Shaping a minibinder to a bacterial GGDEF domain

The surface our binder covers, on a bacterial GGDEF domain-containing protein, is a sheet of strands flanked by helices and loops. Much of it is hydrophobic, with acidic side chains along its edges.

The target sequence: MNRRALDAHLERWTEQGRPFALLIFDIDKFKRVNDTYGHAMGDEVLKYLAASMLEVARKDDICCRFGGEEFVMLLPEMKRHDAFQLAERLRKKLESTTSPSGEVVTISIGIAMYPEDHLDSGELLEWQTMPV

The starting binder, 82 residues long: MSELVREAAEFLASLLSQVSDDMTVEELKEFFREGERRFRERFGRTGDKRDRLALAILMARFLLFYAKSLREIEERERRARR

The two are predicted to dock like this:
Amino acid sequence: MNRRALDAHLERWTEQGRPFALLIFDIDKFKRVNDTYGHAMGDEVLKYLAASMLEVARKDDICCRFGGEEFVMLLPEMKRHDAFQLAERLRKKLESTTSPSGEVVTISIGIAMYPEDHLDSGELLEWQTMPV
Amino acid sequence: MSELVREAAEFLASLLSQVSDDMTVEELKEFFREGERRFRERFGRTGDKRDRLALAILMARFLLFYAKSLREIEERERRARR
Repeated sequence: MNRRALDAHLERWTEQGRPFALLIFDIDKFKRVNDTYGHAMGDEVLKYLAASMLEVARKDDICCRFGGEEFVMLLPEMKRHDAFQLAERLRKKLESTTSPSGEVVTISIGIAMYPEDHLDSGELLEWQTMPV
Repeated sequence: MSELVREAAEFLASLLSQVSDDMTVEELKEFFREGERRFRERFGRTGDKRDRLALAILMARFLLFYAKSLREIEERERRARR
């Protein structure tokens, strides 16, 4: 999914009053991957992350690469708890799997709900990622 | 960009500028929890749909910084124990 398609979905959903979860994440220490293994390997790691996103995504979920190493997921009609669980599944999947570089790569994730709802302190802590 | 969204972005940027390398895990947790609470209190009741979307994106980025900051502090503490 490219940025134009992402913007179109966001505009349509907000006009329709359709709720969704928004995840923004990036690859921890991605510069080190490029510096150590070269930019061709960095591109393979980005493809690996994108494939991993699609494996946890539902049919109607939107996956988009926003920047060089930043990714966005839009999770329509997903409740906050389920969005946190999906993000946790993605994070754990990456932690348990070897990337194309031969090393495990990890991600950090931020999440927000649209329309906004209450977050308790426990859910904020669930976004902690444990690096190698 | 609406004035409300600009104010919200400046509010969060100001909070992020206060994050320091010498915070403990508990201090960082409380700082971001309080920041989220203040953000929701001040900006969370807008009726404008485009503004609400922009605010959600800003909050997601704020929490992304929390996750990255927490990782950095935990890594620093692990190195210091060597």

The binder's third helix, which includes positions 49 to 75, lies across this sheet, and its second helix, including positions 33 to 42, sits alongside. Every change is made in the binder, and each mutant is compared with the current lead, initially the starting design. All structures and binding effects here come from prediction rather than measurement.

1. How does predicted binding shift, if at all, with Leu64 to Ser? It shifts sharply downward. Leucine packs against the target's strand residues Ser108 and Ile109, whereas the mutant has no reliable placement on the target. Serine is probably too short to fill that space.

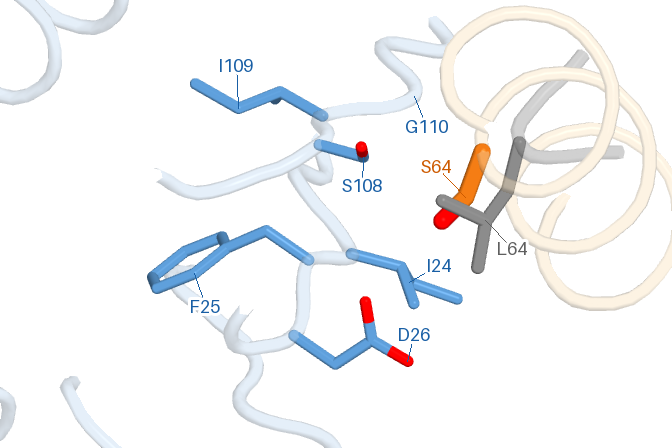
Leu64 to Ser near target Ser108 and Ile109, with the old side chain gray, the new one orange and target residues blue. Here and below, any dashes link polar atoms that lie close in one sampled model; only those that persist from model to model count as bonds in the text.

2. Do we gain or lose affinity with Arg52 to Pro, Met59 to Pro, Tyr66 to Arg and Lys68 to Glu? We are predicted to lose a great deal. No trustworthy complex emerges. Prolines may disrupt the third helix, and glutamate replaces the lysine that pairs with target Asp26, but we cannot apportion blame.

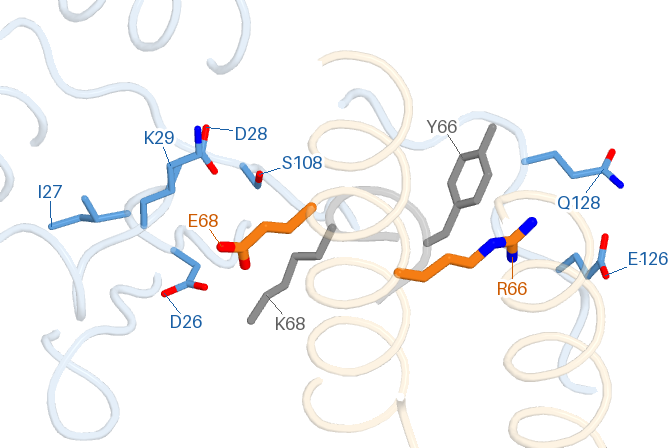
Lys68 to Glu and Tyr66 to Arg, with target Asp26, Asp28 and Gln128.

3. Does Ala56 to Glu reduce the binder's hold? Yes, the modelled hold is reduced. Alanine grazes target Leu22, Ala112 and Met113. Glutamate leaves Leu22 and brushes the target's Glu116, so extra bulk or like charge may be the trouble.

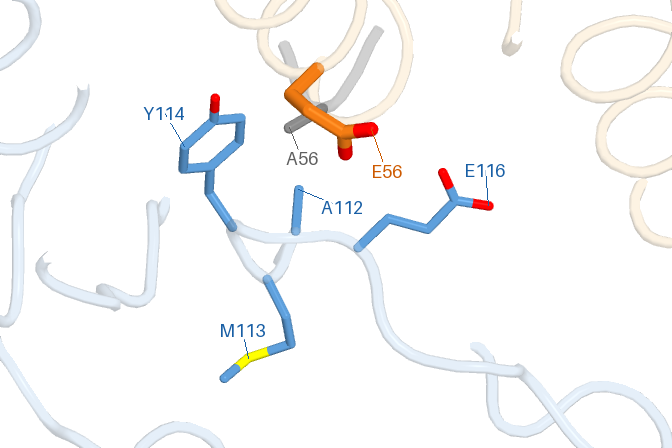
Ala56 to Glu beside target Ala112, Met113 and Glu116.

4. What do Leu64 to Tyr and Ala67 to Phe do to affinity? They lower it steeply in the prediction. Both original residues face target Ser108 and Ile109, and the mutant finds no convincing fit. Two rigid rings may crowd that strand.

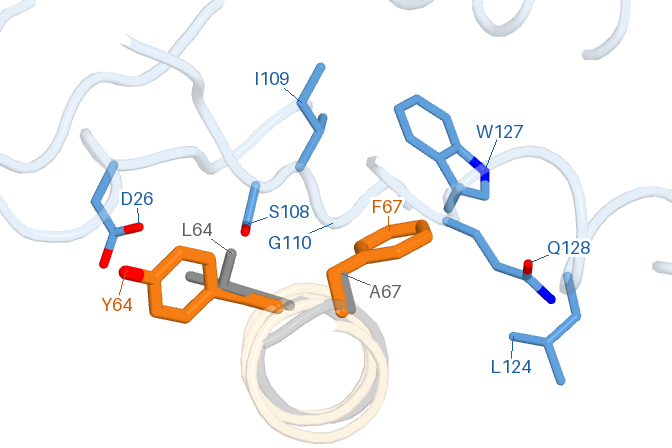
Leu64 to Tyr and Ala67 to Phe, laid onto the earlier pose near target Ser108 and Ile109.

5. Do Arg52 to Met and Glu75 to Gln make the binder stick better? No, computed binding worsens. Methionine keeps arginine's contact with target Tyr114 and adds Pro115. However, glutamine gives up the salt bridge to target Lys29, and the binder's Arg71 loses its hydrogen bond to target Thr106. Those polar losses may outweigh the added packing.

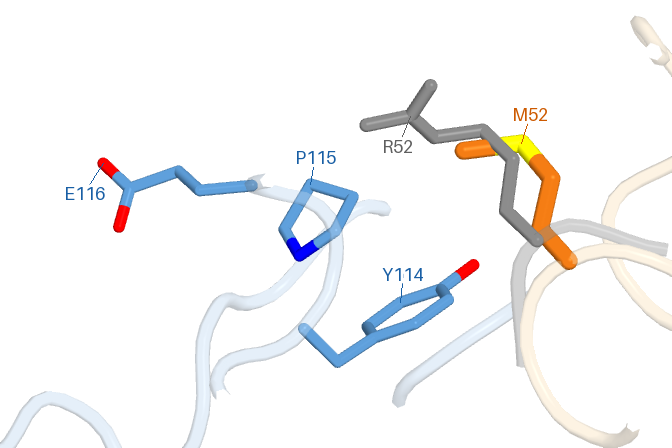
Arg52 to Met beside target Tyr114, Pro115 and Glu116.

6. Which way does binding move with Ala67 to Asp? It moves upward in the model, and this mutant becomes the current lead. Alanine only skims target Ser108 and Ile109. Aspartate packs against Ser108, hydrogen-bonds to the Ile109 backbone and forms a salt bridge with target Arg91. A short acid seems well matched to a strand backbone with a positive charge nearby.

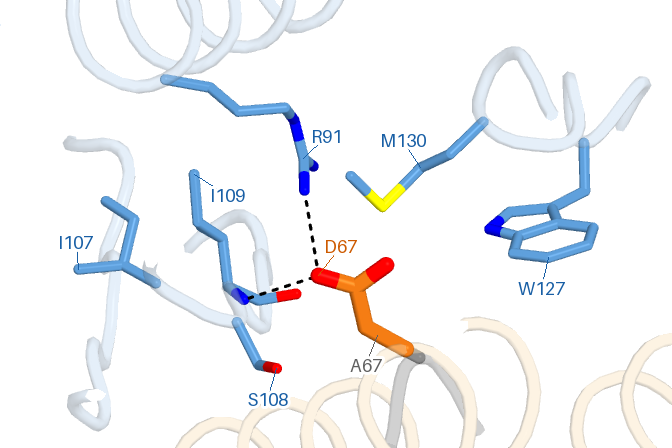
Ala67 to Asp among target Arg91, Ser108 and Ile109.

7. Is affinity lost or gained with Leu64 to Ala and Asp67 to Ala? Much is lost, by prediction. Position 64 retains target Ile109 but lets go of Asp26 and Ser108, position 67 surrenders its salt bridge and hydrogen bond, and the binder shifts. Both truncations plausibly contribute.

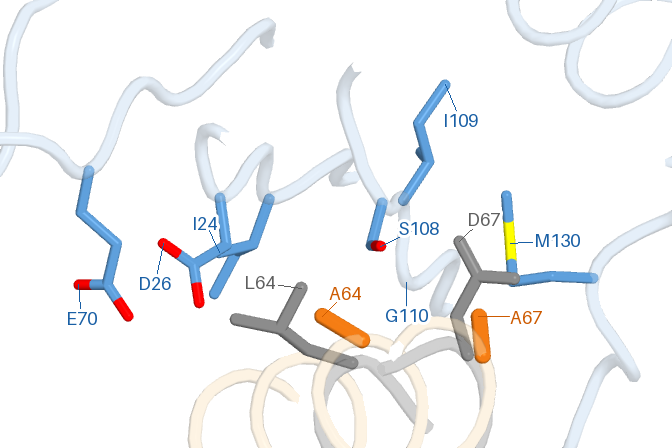
Leu64 to Ala and Asp67 to Ala, with target Asp26, Ser108 and Ile109.

8. Do Glu36 to Arg and Arg71 to Glu loosen the hold? Yes, the expected hold is far weaker, with no dependable binding arrangement. Glu36 has no steady partner, while Arg71 hydrogen-bonds to the backbone of target Ile107. Glutamate cannot donate that bond and could repel nearby target Asp28, though either charge reversal might be responsible.

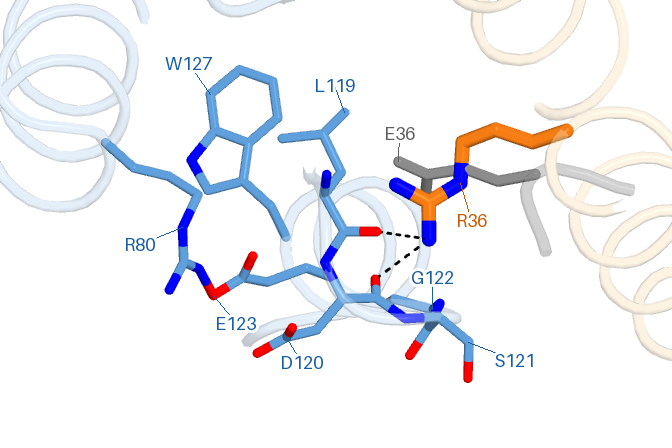
Glu36 to Arg near target Arg80, Asp120 and Glu123.

9. What happens to affinity with Arg61 to Ile and Asp67 to Phe? Its predicted value falls a long way, and the binder's position becomes uncertain. Arg61 pairs with target Glu70, and Asp67 with target Arg91. Neither hydrophobic replacement can form a salt bridge, which likely explains the fall.

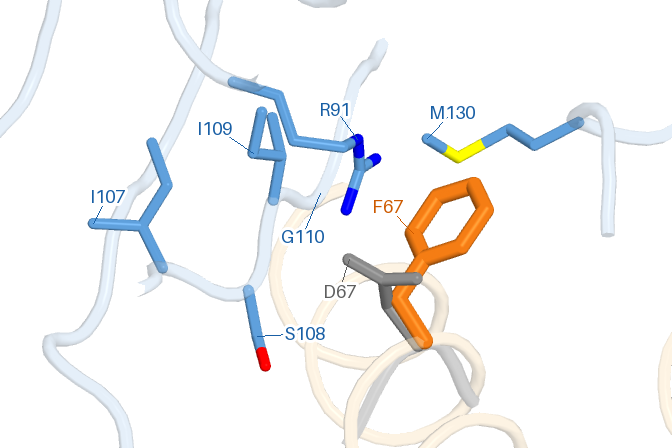
Asp67 to Phe, laid onto the earlier pose near target Arg91 and Ile109.

10. Does Glu36 to Gln improve binding? No, modelled binding stays roughly where it was. Glutamate makes no lasting contact and glutamine merely brushes target Leu124, so this negative charge appears dispensable. We keep the current lead.

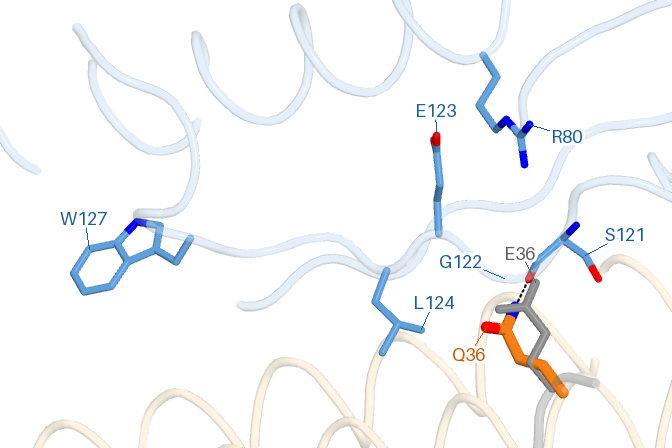
Glu36 to Gln near target Ser121, Glu123 and Leu124.

11. How does binding shift with Ala60 to Glu? The prediction shifts far downward. Alanine rests on target Ile24, in the hydrophobic part of the sheet, and with glutamate no credible complex forms. Burying a larger, charged group there is probably costly.

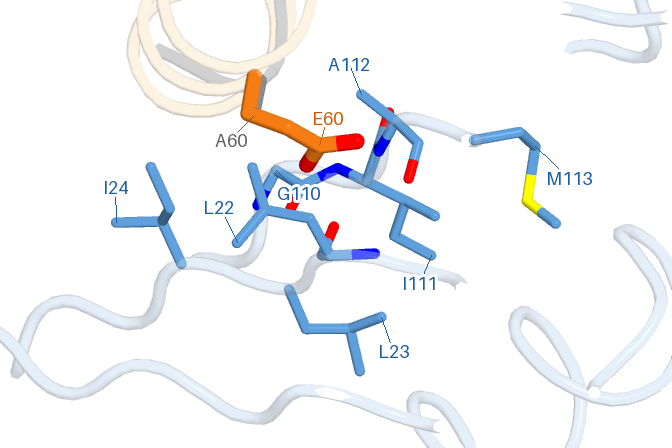
Ala60 to Glu, laid onto the earlier pose near target Leu22, Ile24 and Ala112.

12. Do we gain or lose affinity with Arg40 to His and Leu63 to Asn? We gain predicted affinity, and this becomes the current lead. Arginine scarcely reaches target Asp117, whereas histidine packs against it and hydrogen-bonds to its backbone. Asparagine turns leucine's glancing contact with target Ile111 into another backbone hydrogen bond, and the binder's Met59 settles onto target Ala112. Either change, or both, could supply the benefit.

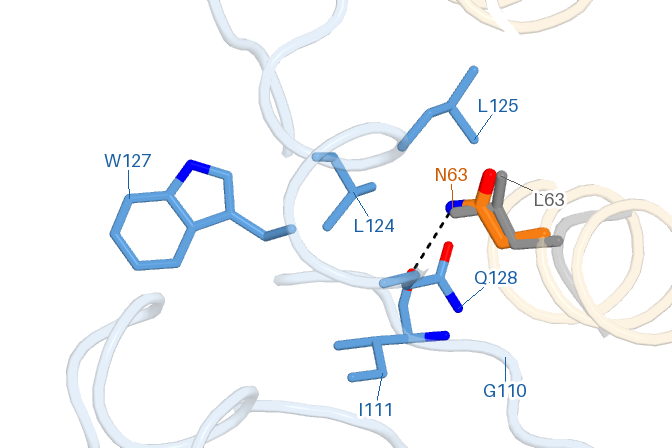
Leu63 to Asn beside target Gly110 and Ile111.

13. Do Arg33 to Leu and Arg71 to Gln weaken the hold? No, the computed hold is essentially unaffected, so the current lead stays. Position 33 trades target Ser121 and Gly122 for Leu125. Gln71 loses the salt bridge to target Asp28, but keeps the Ile107 backbone bond, adds one to Ser108 and removes the like charge near Arg91. These effects may cancel.

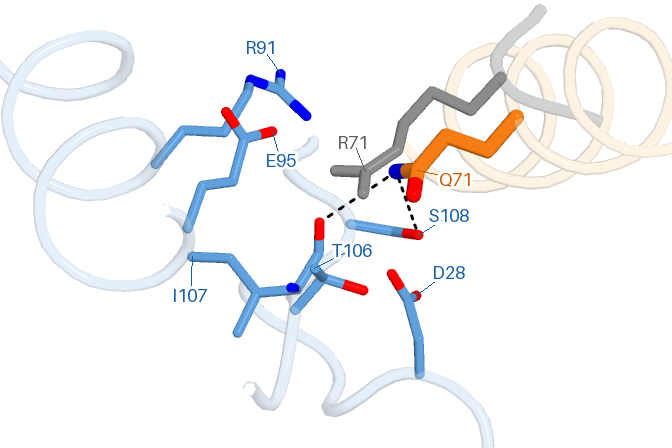
Arg71 to Gln among target Asp28, Arg91, Ile107 and Ser108.

14. What do Arg33 to Gln, Lys49 to Glu, Leu64 to Met and Tyr66 to Gln do to affinity? They are expected to lower it. Methionine extends leucine's reach to target Ile24 and Phe25, and Gln33 moves onto target Leu125. But position 49 loses its bond to the target's Glu15 backbone, and position 66 its packing against Leu125 and Thr129. No single cause stands out.

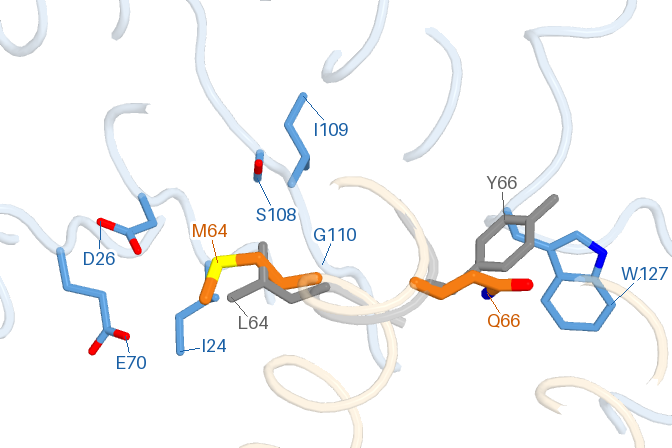
Leu64 to Met and Tyr66 to Gln, with target Ile24, Asp26 and Trp127.

15. Do Ile57 to Phe, Leu64 to Lys, Lys68 to Arg and Ser69 to Ala make the binder stick better? Yes, predicted binding improves, and we carry them all forward. The binder shifts, and Phe57 spreads beyond target Leu22 to Leu10, Ile24 and Phe66. Lys64 packs across the sheet while forming salt bridges with target Asp26 and Glu70. Arg68 keeps target Asp26 and adds Asp28 and a hydrogen bond to Ser108. Position 69 makes no steady contact either way. A ring on the hydrophobic patch and positive charges among the acids both make sense, though neither is tested alone.

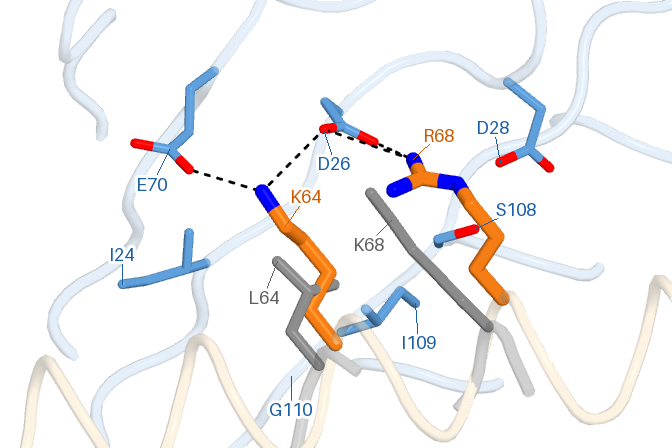
Leu64 to Lys and Lys68 to Arg, facing target Asp26, Asp28 and Glu70.

16. Does binding shift with Asp67 to Tyr? It shifts downward in the model. Tyrosine packs against and hydrogen-bonds to target Arg91, but the salt bridge and the Ile109 backbone bond disappear. A neutral ring seems a poor substitute for the compact acid.

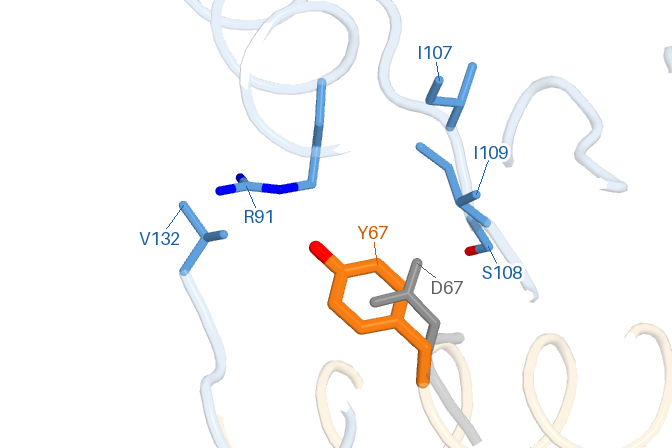
Asp67 to Tyr beside target Arg91, Ser108 and Ile109.

17. Is affinity gained or lost with Glu36 to Asp, Arg42 to Trp, Ala56 to Leu and Phe57 to Tyr? It is predicted to be lost. Asp36 and Trp42 have no steady partners. Leu56 packs against target Phe20, Leu22 and Ala112, while Tyr57 bonds to target Asp7 but leaves Ile24. The binder shifts, and its Lys49 and Arg52 lose hydrogen bonds to the target's backbone. Added bulk may be displacing the helix.

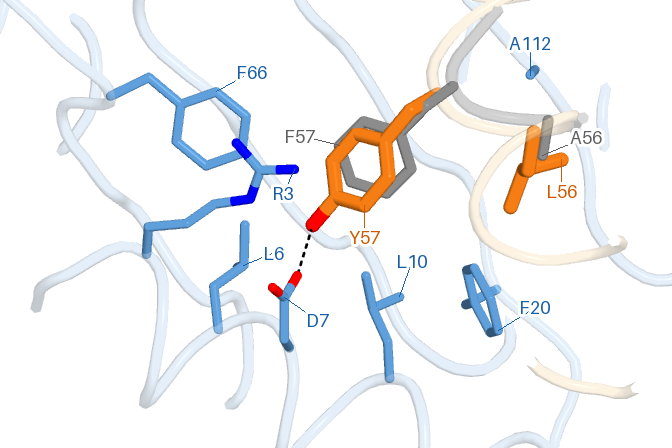
Phe57 to Tyr and Ala56 to Leu, with target Asp7, Leu10, Phe20 and Ala112.

18. Does Lys49 to Pro reduce the hold? No, the modelled hold is about the same, and the current lead stays. Contacts with target Thr14 and Glu15 go, but the binder's backbone bond to target Tyr114 survives. Proline may be tolerated because it sits near the start of the helix.

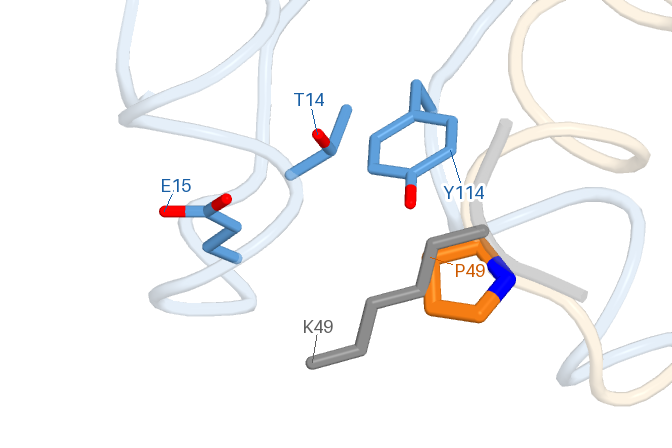
Lys49 to Pro near target Thr14, Glu15 and Tyr114.

The best design overall is mutant 15, predicted to bind far better than the start, with a confidently modelled interface. It carries His40, Phe57, Asn63, Lys64, Asp67, Arg68 and Ala69.

Its sequence: MSELVREAAEFLASLLSQVSDDMTVEELKEFFREGERRFHERFGRTGDKRDRLALAFLMARFNKFYDRALREIEERERRARR

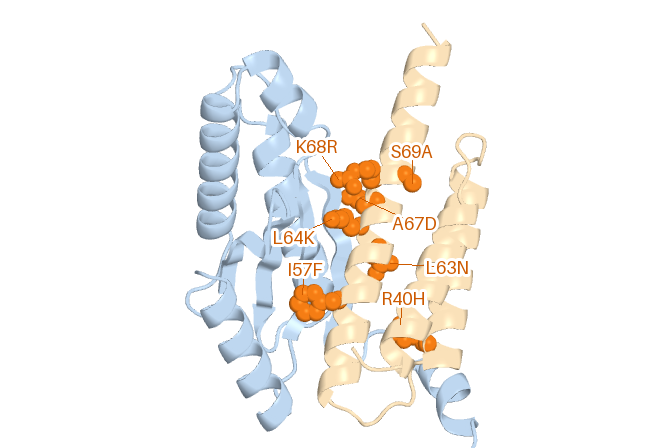
The whole final complex, with the target pale blue, the binder pale orange and side chains that differ from the start as orange spheres.

So what does this target want? The predictions favor a helix with Leu53 and Phe57 on the target's hydrophobic patch around Leu10 and Leu22, and small residues at binder positions 56 and 60. They favor a long, flexible side chain at 64, with Lys64, Arg61 and Arg68 meeting the target's acidic Asp26, Glu70 and Asp28. The binder's Asp67, the clearest single predicted gain, pairs with target Arg91, while its His40, Asn63 and Arg71 supply polar groups suited to the target's backbone.

The predictions argue against glutamate at binder positions 56 and 60, a short side chain at 64 and an aromatic ring at 67. With less certainty, since these changes come in groups, they also discourage prolines within the third helix and acids at 68 or 71.